Antibody substitutions against large ribosomal subunit protein eL33

How can an antibody fit a surface that mixes positive charges, hydrophobic side chains and exposed backbone? This site on eL33 from Tetrahymena thermophila presents all three across its strands and loops, and any polar group that gives up water on binding needs a partner in exchange. The structures and outcomes here all come from computation, and none has been measured in a laboratory.

Target sequence: MAKTSTSPVAPTRLWVKAAFTGFRRSKHTQNSNQALLKLQNVNTKEDVAFYQGKRVVYIYKGQKKNGSNYRTIWGRIGKAHGNNGVAVARFAHNLPPQAIGSVLRVMLYPNRA

Starting antibody Fv: VH: QVQLVQSGAEVKKPGASVKVSCKGSGYTFTDAIIHWVRQAPGQRLEWIGEILPLLGAARYNQKFKGRVTLTVDISASTAYMELSSLRSEDTAVYYCAREELTGAELDIWGQGTLVTVSS VL: DVVMTQSPLSLPVTPGEPASISCRSSQSLSSKTLQKLLNWYLQKPGQSPQLLIYGLSNRASGVPDRFSGSGSGTDFTLKISRVEAEDVGVYYCMQDWYAPDTFGQGTKVEIK

Structure prediction before any mutation:
Amino acid sequence: MAKTSTSPVAPTRLWVKAAFTGFRRSKHTQNSNQALLKLQNVNTKEDVAFYQGKRVVYIYKGQKKNGSNYRTIWGRIGKAHGNNGVAVARFAHNLPPQAIGSVLRVMLYPNRA
Amino acid sequence: QVQLVQSGAEVKKPGASVKVSCKGSGYTFTDAIIHWVRQAPGQRLEWIGEILPLLGAARYNQKFKGRVTLTVDISASTAYMELSSLRSEDTAVYYCAREELTGAELDIWGQGTLVTVSS
Amino acid sequence: DVVMTQSPLSLPVTPGEPASISCRSSQSLSSKTLQKLLNWYLQKPGQSPQLLIYGLSNRASGVPDRFSGSGSGTDFTLKISRVEAEDVGVYYCMQDWYAPDTFGQGTKVEIK
Repeated sequence: MAKTSTSPVAPTRLWVKAAFTGFRRSKHTQNSNQALLKLQNVNTKEDVAFYQGKRVVYIYKGQKKNGSNYRTIWGRIGKAHGNNGVAVARFAHNLPPQAIGSVLRVMLYPNRA
Repeated sequence: QVQLVQSGAEVKKPGASVKVSCKGSGYTFTDAIIHWVRQAPGQRLEWIGEILPLLGAARYNQKFKGRVTLTVDISASTAYMELSSLRSEDTAVYYCAREELTGAELDIWGQGTLVTVSS
Repeated sequence: DVVMTQSPLSLPVTPGEPASISCRSSQSLSSKTLQKLLNWYLQKPGQSPQLLIYGLSNRASGVPDRFSGSGSGTDFTLKISRVEAEDVGVYYCMQDWYAPDTFGQGTKVEIK
């Protein structure tokens, strides 16, 4: 039979979506290291608090590497931005502007009780 | 040819479990998400959940909380859906479907697996 | 759960004529980014569903240009500019922004 395993890694991480809506801006500058993310099913500033500290990933198509056409840029969810379920996130490398409008993936794992 | 091929039909009694397989071919298995969707007789399509093999991560429809488990075997390019504590209401055709990570959602569907739950 | 409501539920059509299917969501897809999480599928008799339109208005590979999608907010439309016999089946809209992902109840298109 195929290599279906009873592997203990079966505890699959949970995730939710976020929409990358743009970079945080000041009056005269764009802070390209601060991405604005609309979080899935989150409509209030108070609900954003649950997601603070969670890892988020941008997945994009690049040159094939290690058998995959896809690469990742990881970041973390920070503070709420405004009152409508948007958070500021910082990524290991700035997201490209062409990523605006992309759906990102927020990993859910214990980082608070 | 991108294909998803599912395991065959199953007949189960209430309280049992079923595990449906979905083997992908014609693409790199970790380049996509595998979704599971079911269709009971005469009913609309119903999303069960999805699994992203690249990251080992899943999302589930809360309706199935505690009863559904999604797993993958990357070396076999195969996804699995296991549904436990079966009820007669779980009688349906179960589909797997592929979402390319940066492309079209549910662009390739498996042929479906009929699961019949009867006493 | 976000309810997707299609109209009409049954759509008899004459070949060569246009057809239009409406899909309404119970929660708004309130920005262009979120509207891209609206998709359309066709299930031909005896077959698995197949993707027609993704990202609101993008035709899937191999889908003829007689199919088009549009809409905003809570109201979305699939149009078939000239229905052909091969277009019969049940059409579903689907949203995948609000968890869980949800489908409409389907619109059965058939030749009269």

Numbering is sequential along each chain. Antibody residues are marked VH or VL, and unmarked residues belong to the target. Each variant is built on and compared with the reference, the best design so far.

What do VH A57Q, VL T33L and VL A99N do together?

Result: Computed binding goes down. VH Q57 adds a hydrogen bond to the L14 backbone, VL L33 reaches T21, and VL N99 keeps its backbone bond to N41. These contacts do not explain the decline.

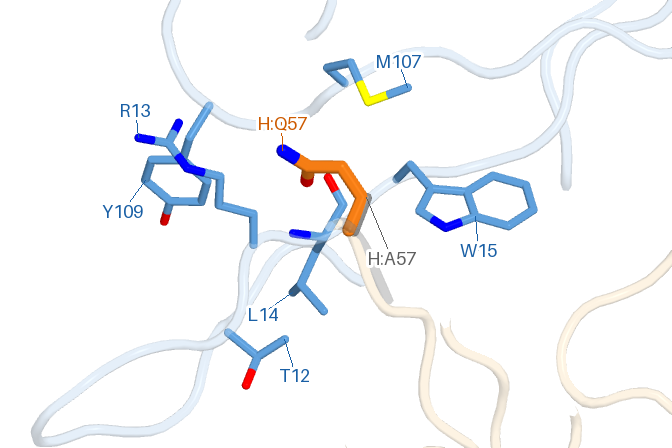
VH A57Q near target R13, L14 and W15, with the old side chain gray, the new one orange and target residues blue. Throughout, dashed lines are the polar contacts of just the one model drawn; the text follows the consensus of the predictions, so the two can differ.

Does VH T30S change anything?

Result: Predicted affinity is about the same. Removing a methyl group in CDR-H1 ends a glancing contact with S68, and the pose shifts. The starting design remains the reference.

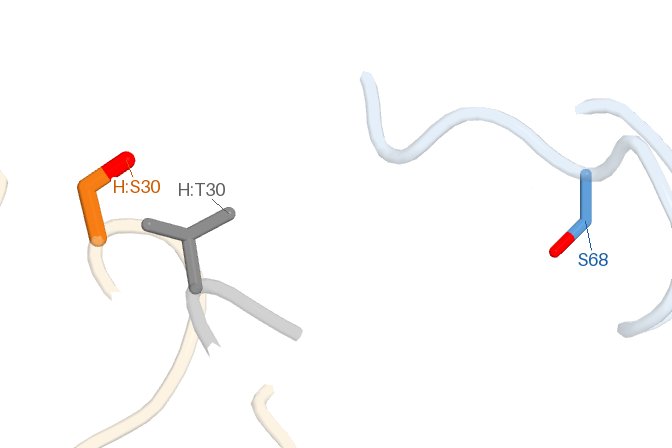
VH T30S beside target S68.

How do VH D31H and VL T33S fare?

Result: They are predicted to destabilize the complex. VH H31 still meets Y70 but loses the aspartate's hydrogen bonds to S68 and N69, while the smaller VL S33 only grazes G101. Either loss could contribute.

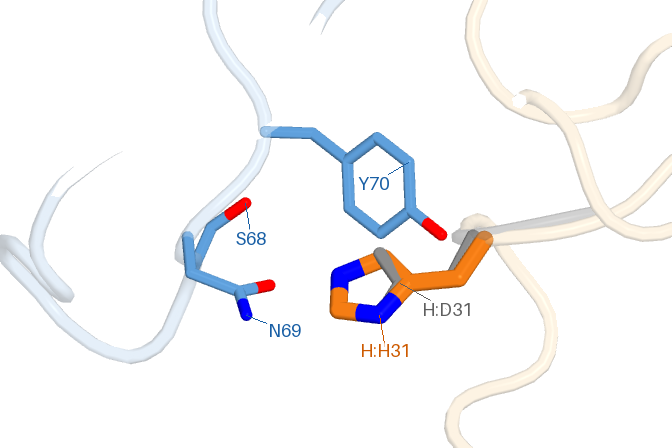
VH D31H with target S68, N69 and Y70.

What follows from VH E100Y with VL A99L?

Result: The pair is expected to reduce affinity. VH Y100 gains contact with N66, G67 and Y70, and VL L99 still bonds to N41. However, VH A58 loses its backbone bond to W15, which may outweigh the gains.

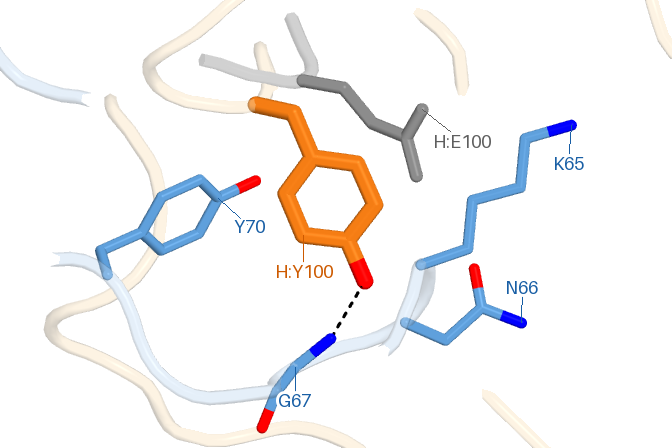
VH E100Y near target N66, G67 and Y70.

What does VH I33D do?

Result: Computed binding goes up sharply, and this variant becomes the reference. The CDR-H1 isoleucine only brushes W15 and R105, whereas aspartate forms a salt bridge with R105. The VH L101 backbone also gains a bond to that arginine. Pairing its positive charge probably explains the gain.

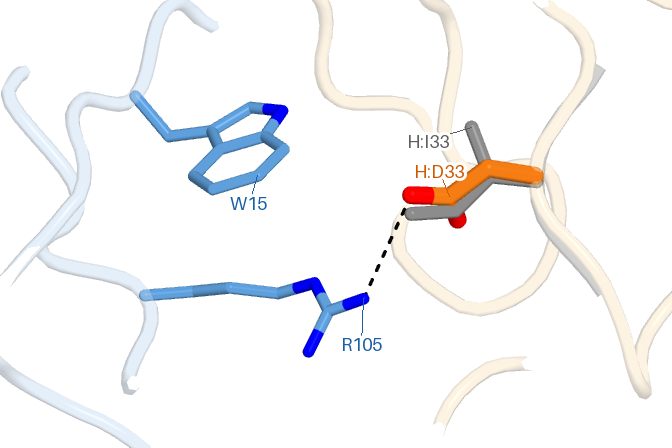
VH I33D with target W15 and R105.

What about VH R59W with VL W97Y?

Result: The complex is predicted to be greatly destabilized. In the reference, VH R59 lies against W15 and K17, and VL W97 covers K17 to A19 and K38 to Q40. The variant cannot be placed reliably, so its contacts offer no explanation.

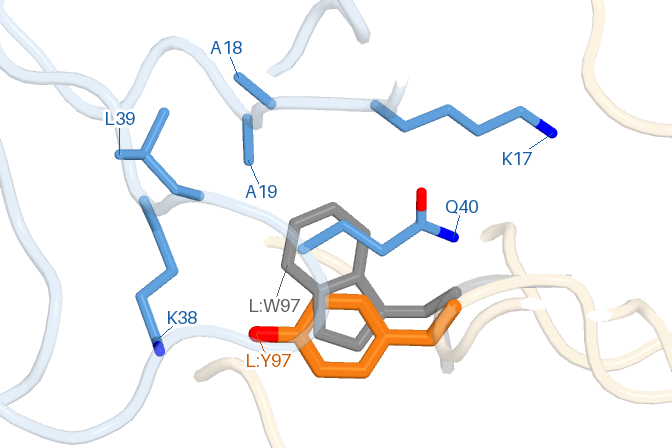
VL W97Y with target K17, A19, K38 and Q40.

How does the complex respond to VH D33Y and VH G56D?

Result: Computed binding drops steeply. VH D56 keeps its backbone pairing with R13 and adds a bond to T12. VH Y33 contacts W15 and hydrogen-bonds to R105, but the salt bridge is gone, a likely cost of removing the charge.

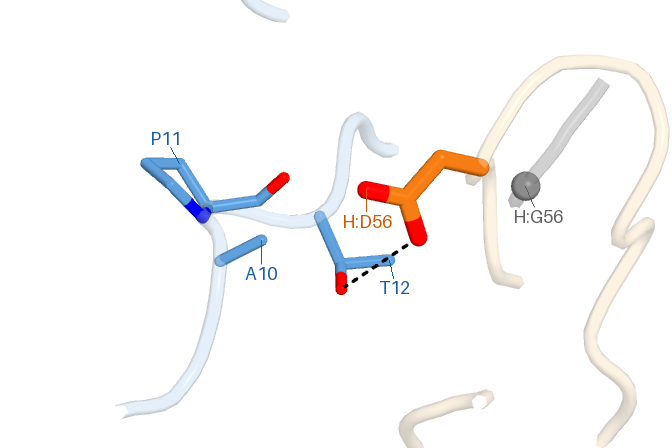
VH G56D near target A10, P11 and T12.

What is the effect of VH D31V?

Result: Expected affinity holds steady, and the reference stays. Valine rests against Y70 as aspartate does in this reference, suggesting that the contact needs no charge.

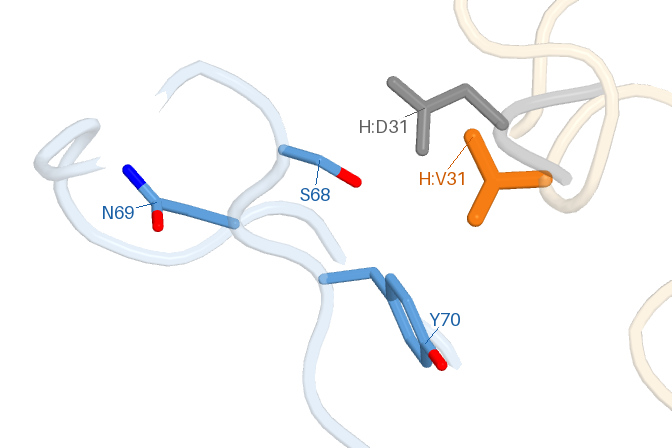
VH D31V beside target S68, N69 and Y70.

What happens with VH L52I, VH L101S and VL D96N?

Result: Predicted stability is essentially unchanged, and none is kept. VH I52 still touches R105 and adds W15, while VH S101 preserves the contacts with I59, Y70 and R105. VL N96 retains the bond to K17, which uses the antibody's backbone.

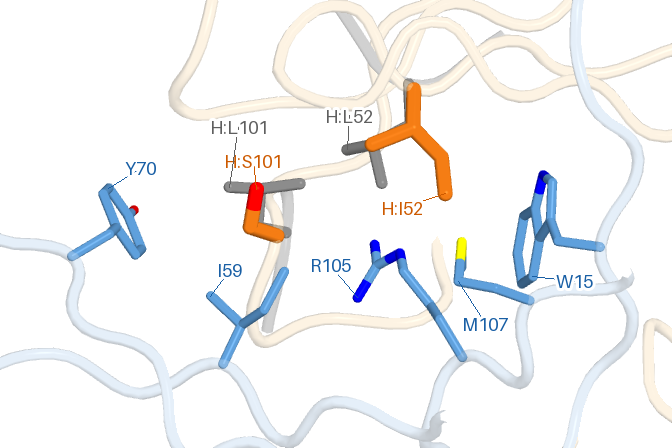
VH L101S and VH L52I among target W15, I59, Y70 and R105.

How do VH L52T, VH G56N and VL A99S fare?

Result: They are expected to enhance affinity, and all three enter the reference. VH T52 replaces leucine's packing against R105 with a hydrogen bond, plausibly a better match for arginine. VH N56 and VL S99 keep their backbone bonds to R13 and N41, and VL D96 gains a salt bridge with K17. No single substitution can take the credit.

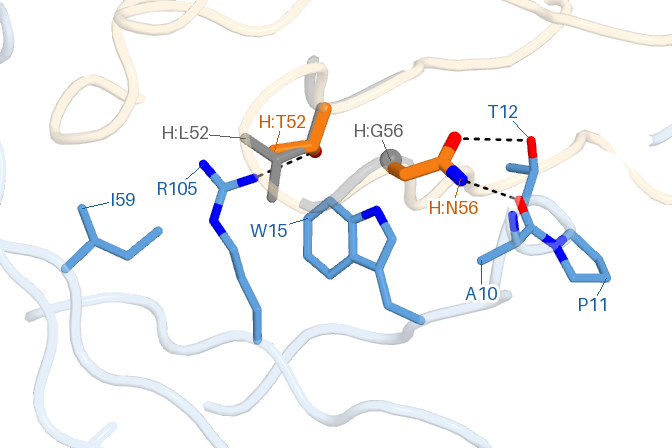
VH G56N and VH L52T near target T12, W15 and R105.

What does VH N56R do?

Result: Computed binding stays level, so asparagine remains. The backbone pairing with R13 persists, which may be why so different a side chain is tolerated.

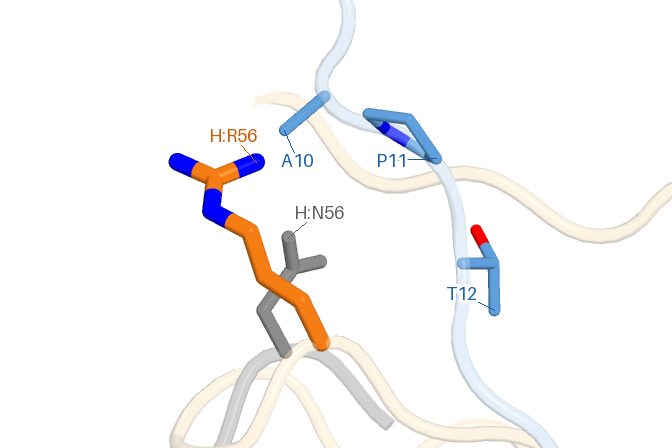
VH N56R beside target A10, P11 and T12.

What comes of VH N56G, VL L56V and VL W97F?

Result: They are predicted to destabilize the complex. VH G56 still pairs with R13, and VL position 56 makes no lasting contact either way. VL F97 reaches V103 but gives up much of tryptophan's packing, and VL S99 loses Q40 and N41, pointing to a poorer CDR-L3 fit.

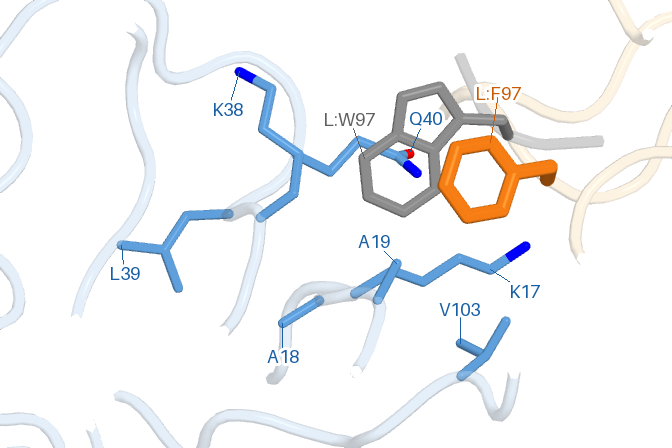
VL W97F with target K17, A19, Q40 and V103.

And VL S99K?

Result: Lysine is expected to reduce affinity. The backbone bond to N41 survives, but contact with Q40 disappears. A long, positive side chain may fit this spot poorly.

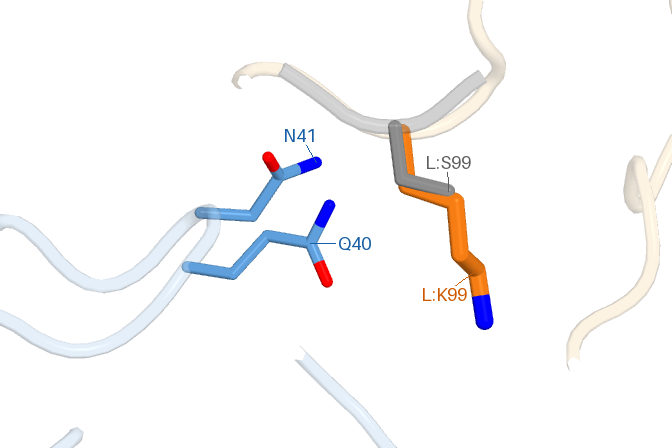
VL S99K beside target Q40 and N41.

What do VH A57D, VL W97F and VL Y98P do together?

Result: Computed binding goes down a long way. VH D57 gains a salt bridge with R13 and VL P98 settles against N41, but VL F97 loses L39 and the backbone bond to Q40. Proline's constraint on the loop may compound the loss of the larger ring.

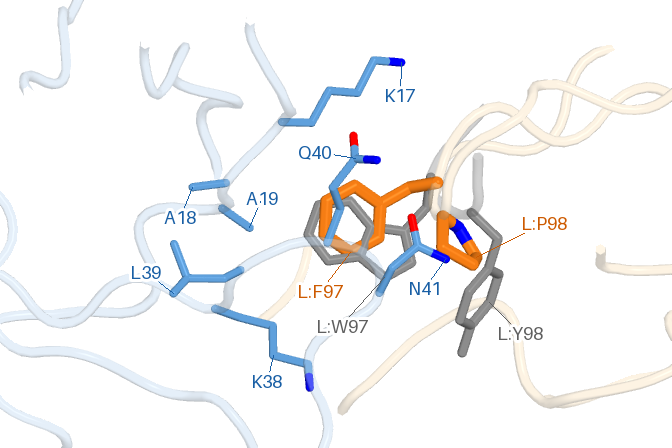
VL W97F and VL Y98P near target K17, L39, Q40 and N41.

How about VH E100M with VL W97Y?

Result: Modelled affinity hardly moves, and neither is kept. VH M100 makes fuller contact with Y70. VL Y97 trades tryptophan's broad packing for contact with V103, while its backbone bonds to K17 and Q40. The two effects may be small or may offset each other.

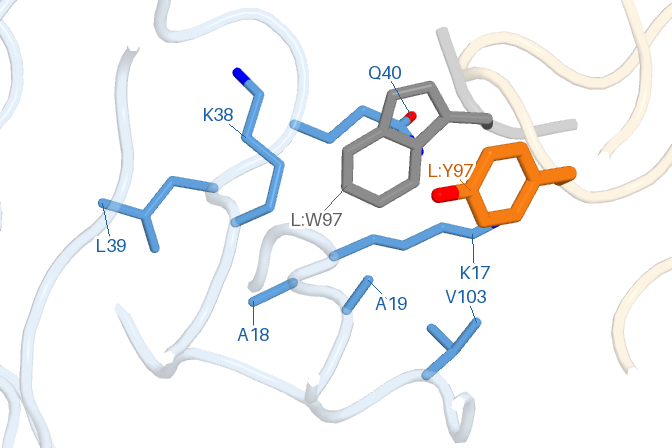
VL W97Y with target K17, Q40 and V103.

What follows from VH N56T, VH R59Q and VL W97Q?

Result: The set is predicted to destabilize the complex severely. VH T56 adds contact with A10, and VH Q59 stays on W15 while removing a like charge near K17. VL Q97, however, keeps only the backbone bond to Q40, making lost aromatic packing a plausible cause.

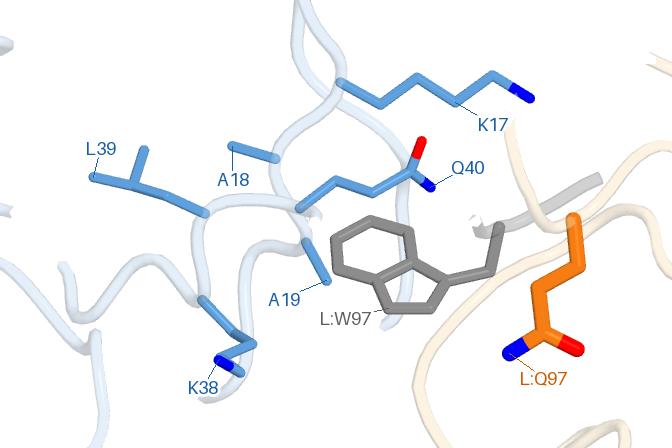
VL W97Q among target K17, A19, K38 and Q40.

What happens with VH A58T, VL D96N and VL S99L?

Result: Computed binding falls. VH T58 keeps its backbone pairing and adds T12, VL L99 holds Q40 and N41, and VL N96 loses the K17 salt bridge. Elsewhere, VH L55 leaves W74. The contacts do not single out a cause.

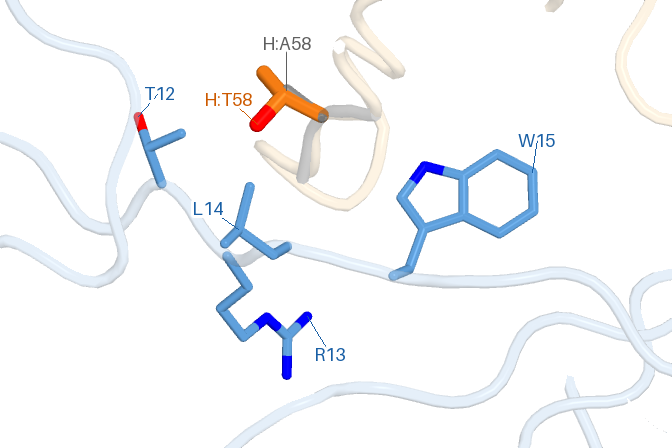
VH A58T along target T12 to W15.

How do VH A104Y and VL D96G fare?

Result: They are predicted to stabilize the complex, and both join the reference. Where alanine has no lasting contact, VH Y104 lies against V103 and hydrogen-bonds to its backbone. VL T33 and VL K36 also gain bonds to the G101 backbone. VL G96 keeps its backbone bond to K17 without the salt bridge, so that charge pair appears dispensable in this combination.

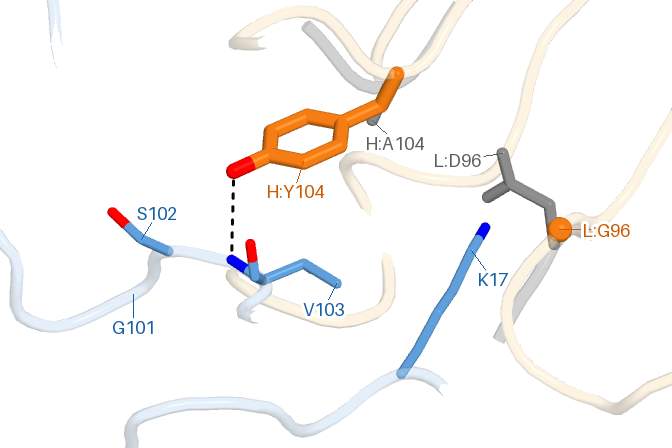
VL D96G and VH A104Y near target K17, G101 and V103.

What about VH A57D with VL W97F?

Result: The pair is expected to reduce affinity. VH D57 gains a salt bridge with R105, while VL F97 loses A18 and L39. The smaller ring, or a charge set against hydrophobic W15 and M107, could be responsible.

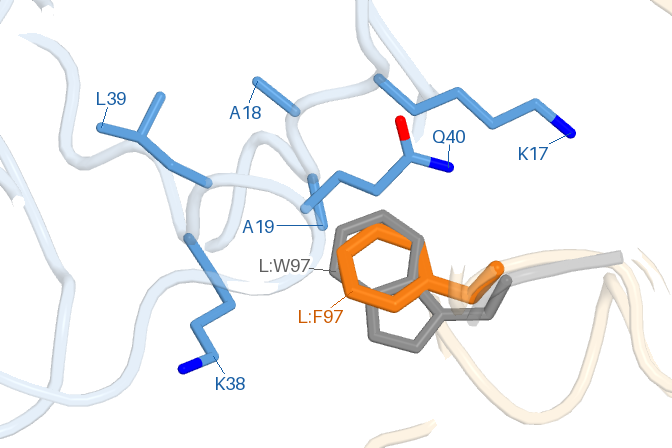
VL W97F with target K17, A18, L39 and Q40.

The best design overall carries VH I33D, VH L52T, VH G56N, VH A104Y, VL D96G and VL A99S. Its computed binding is far above that of the start, and its interface is predicted with confidence.

Final sequence: VH: QVQLVQSGAEVKKPGASVKVSCKGSGYTFTDADIHWVRQAPGQRLEWIGEITPLLNAARYNQKFKGRVTLTVDISASTAYMELSSLRSEDTAVYYCAREELTGYELDIWGQGTLVTVSS VL: DVVMTQSPLSLPVTPGEPASISCRSSQSLSSKTLQKLLNWYLQKPGQSPQLLIYGLSNRASGVPDRFSGSGSGTDFTLKISRVEAEDVGVYYCMQGWYSPDTFGQGTKVEIK

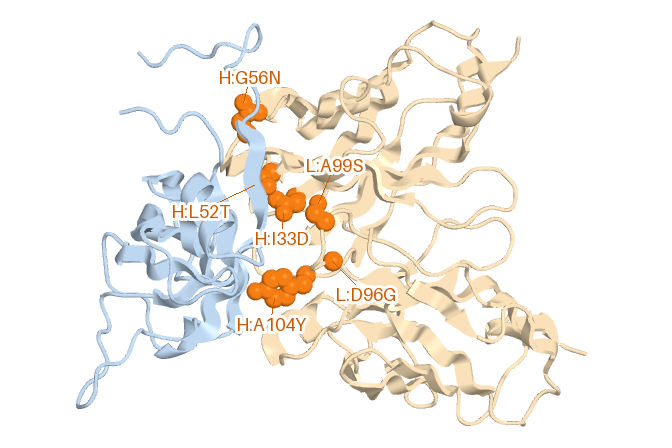
The whole final complex, with the target pale blue, the antibody pale orange and side chains that differ from the start as orange spheres.

For this target, the predictions most clearly favor aspartate at VH 33, facing R105. They also favor, though only as parts of combinations, a small hydrogen-bonding threonine at VH 52 beside the same arginine and a tyrosine at VH 104 against V103. Backbone pairing from VH 56 and VH 58 holds the strand from R13 to W15, while VH L101 and VH T102 cover I59 and Y70. At VL 97, tryptophan gives the broadest modelled packing, although tyrosine is tolerated in one combination.

The predictions lean toward small residues at VH 57 and VL 99. They disfavor lysine at VL 99, as well as the combinations that remove VH D33, replace VH R59, or put phenylalanine or glutamine at VL 97. An added contact is worth judging by what the rest of the interface gives up for it.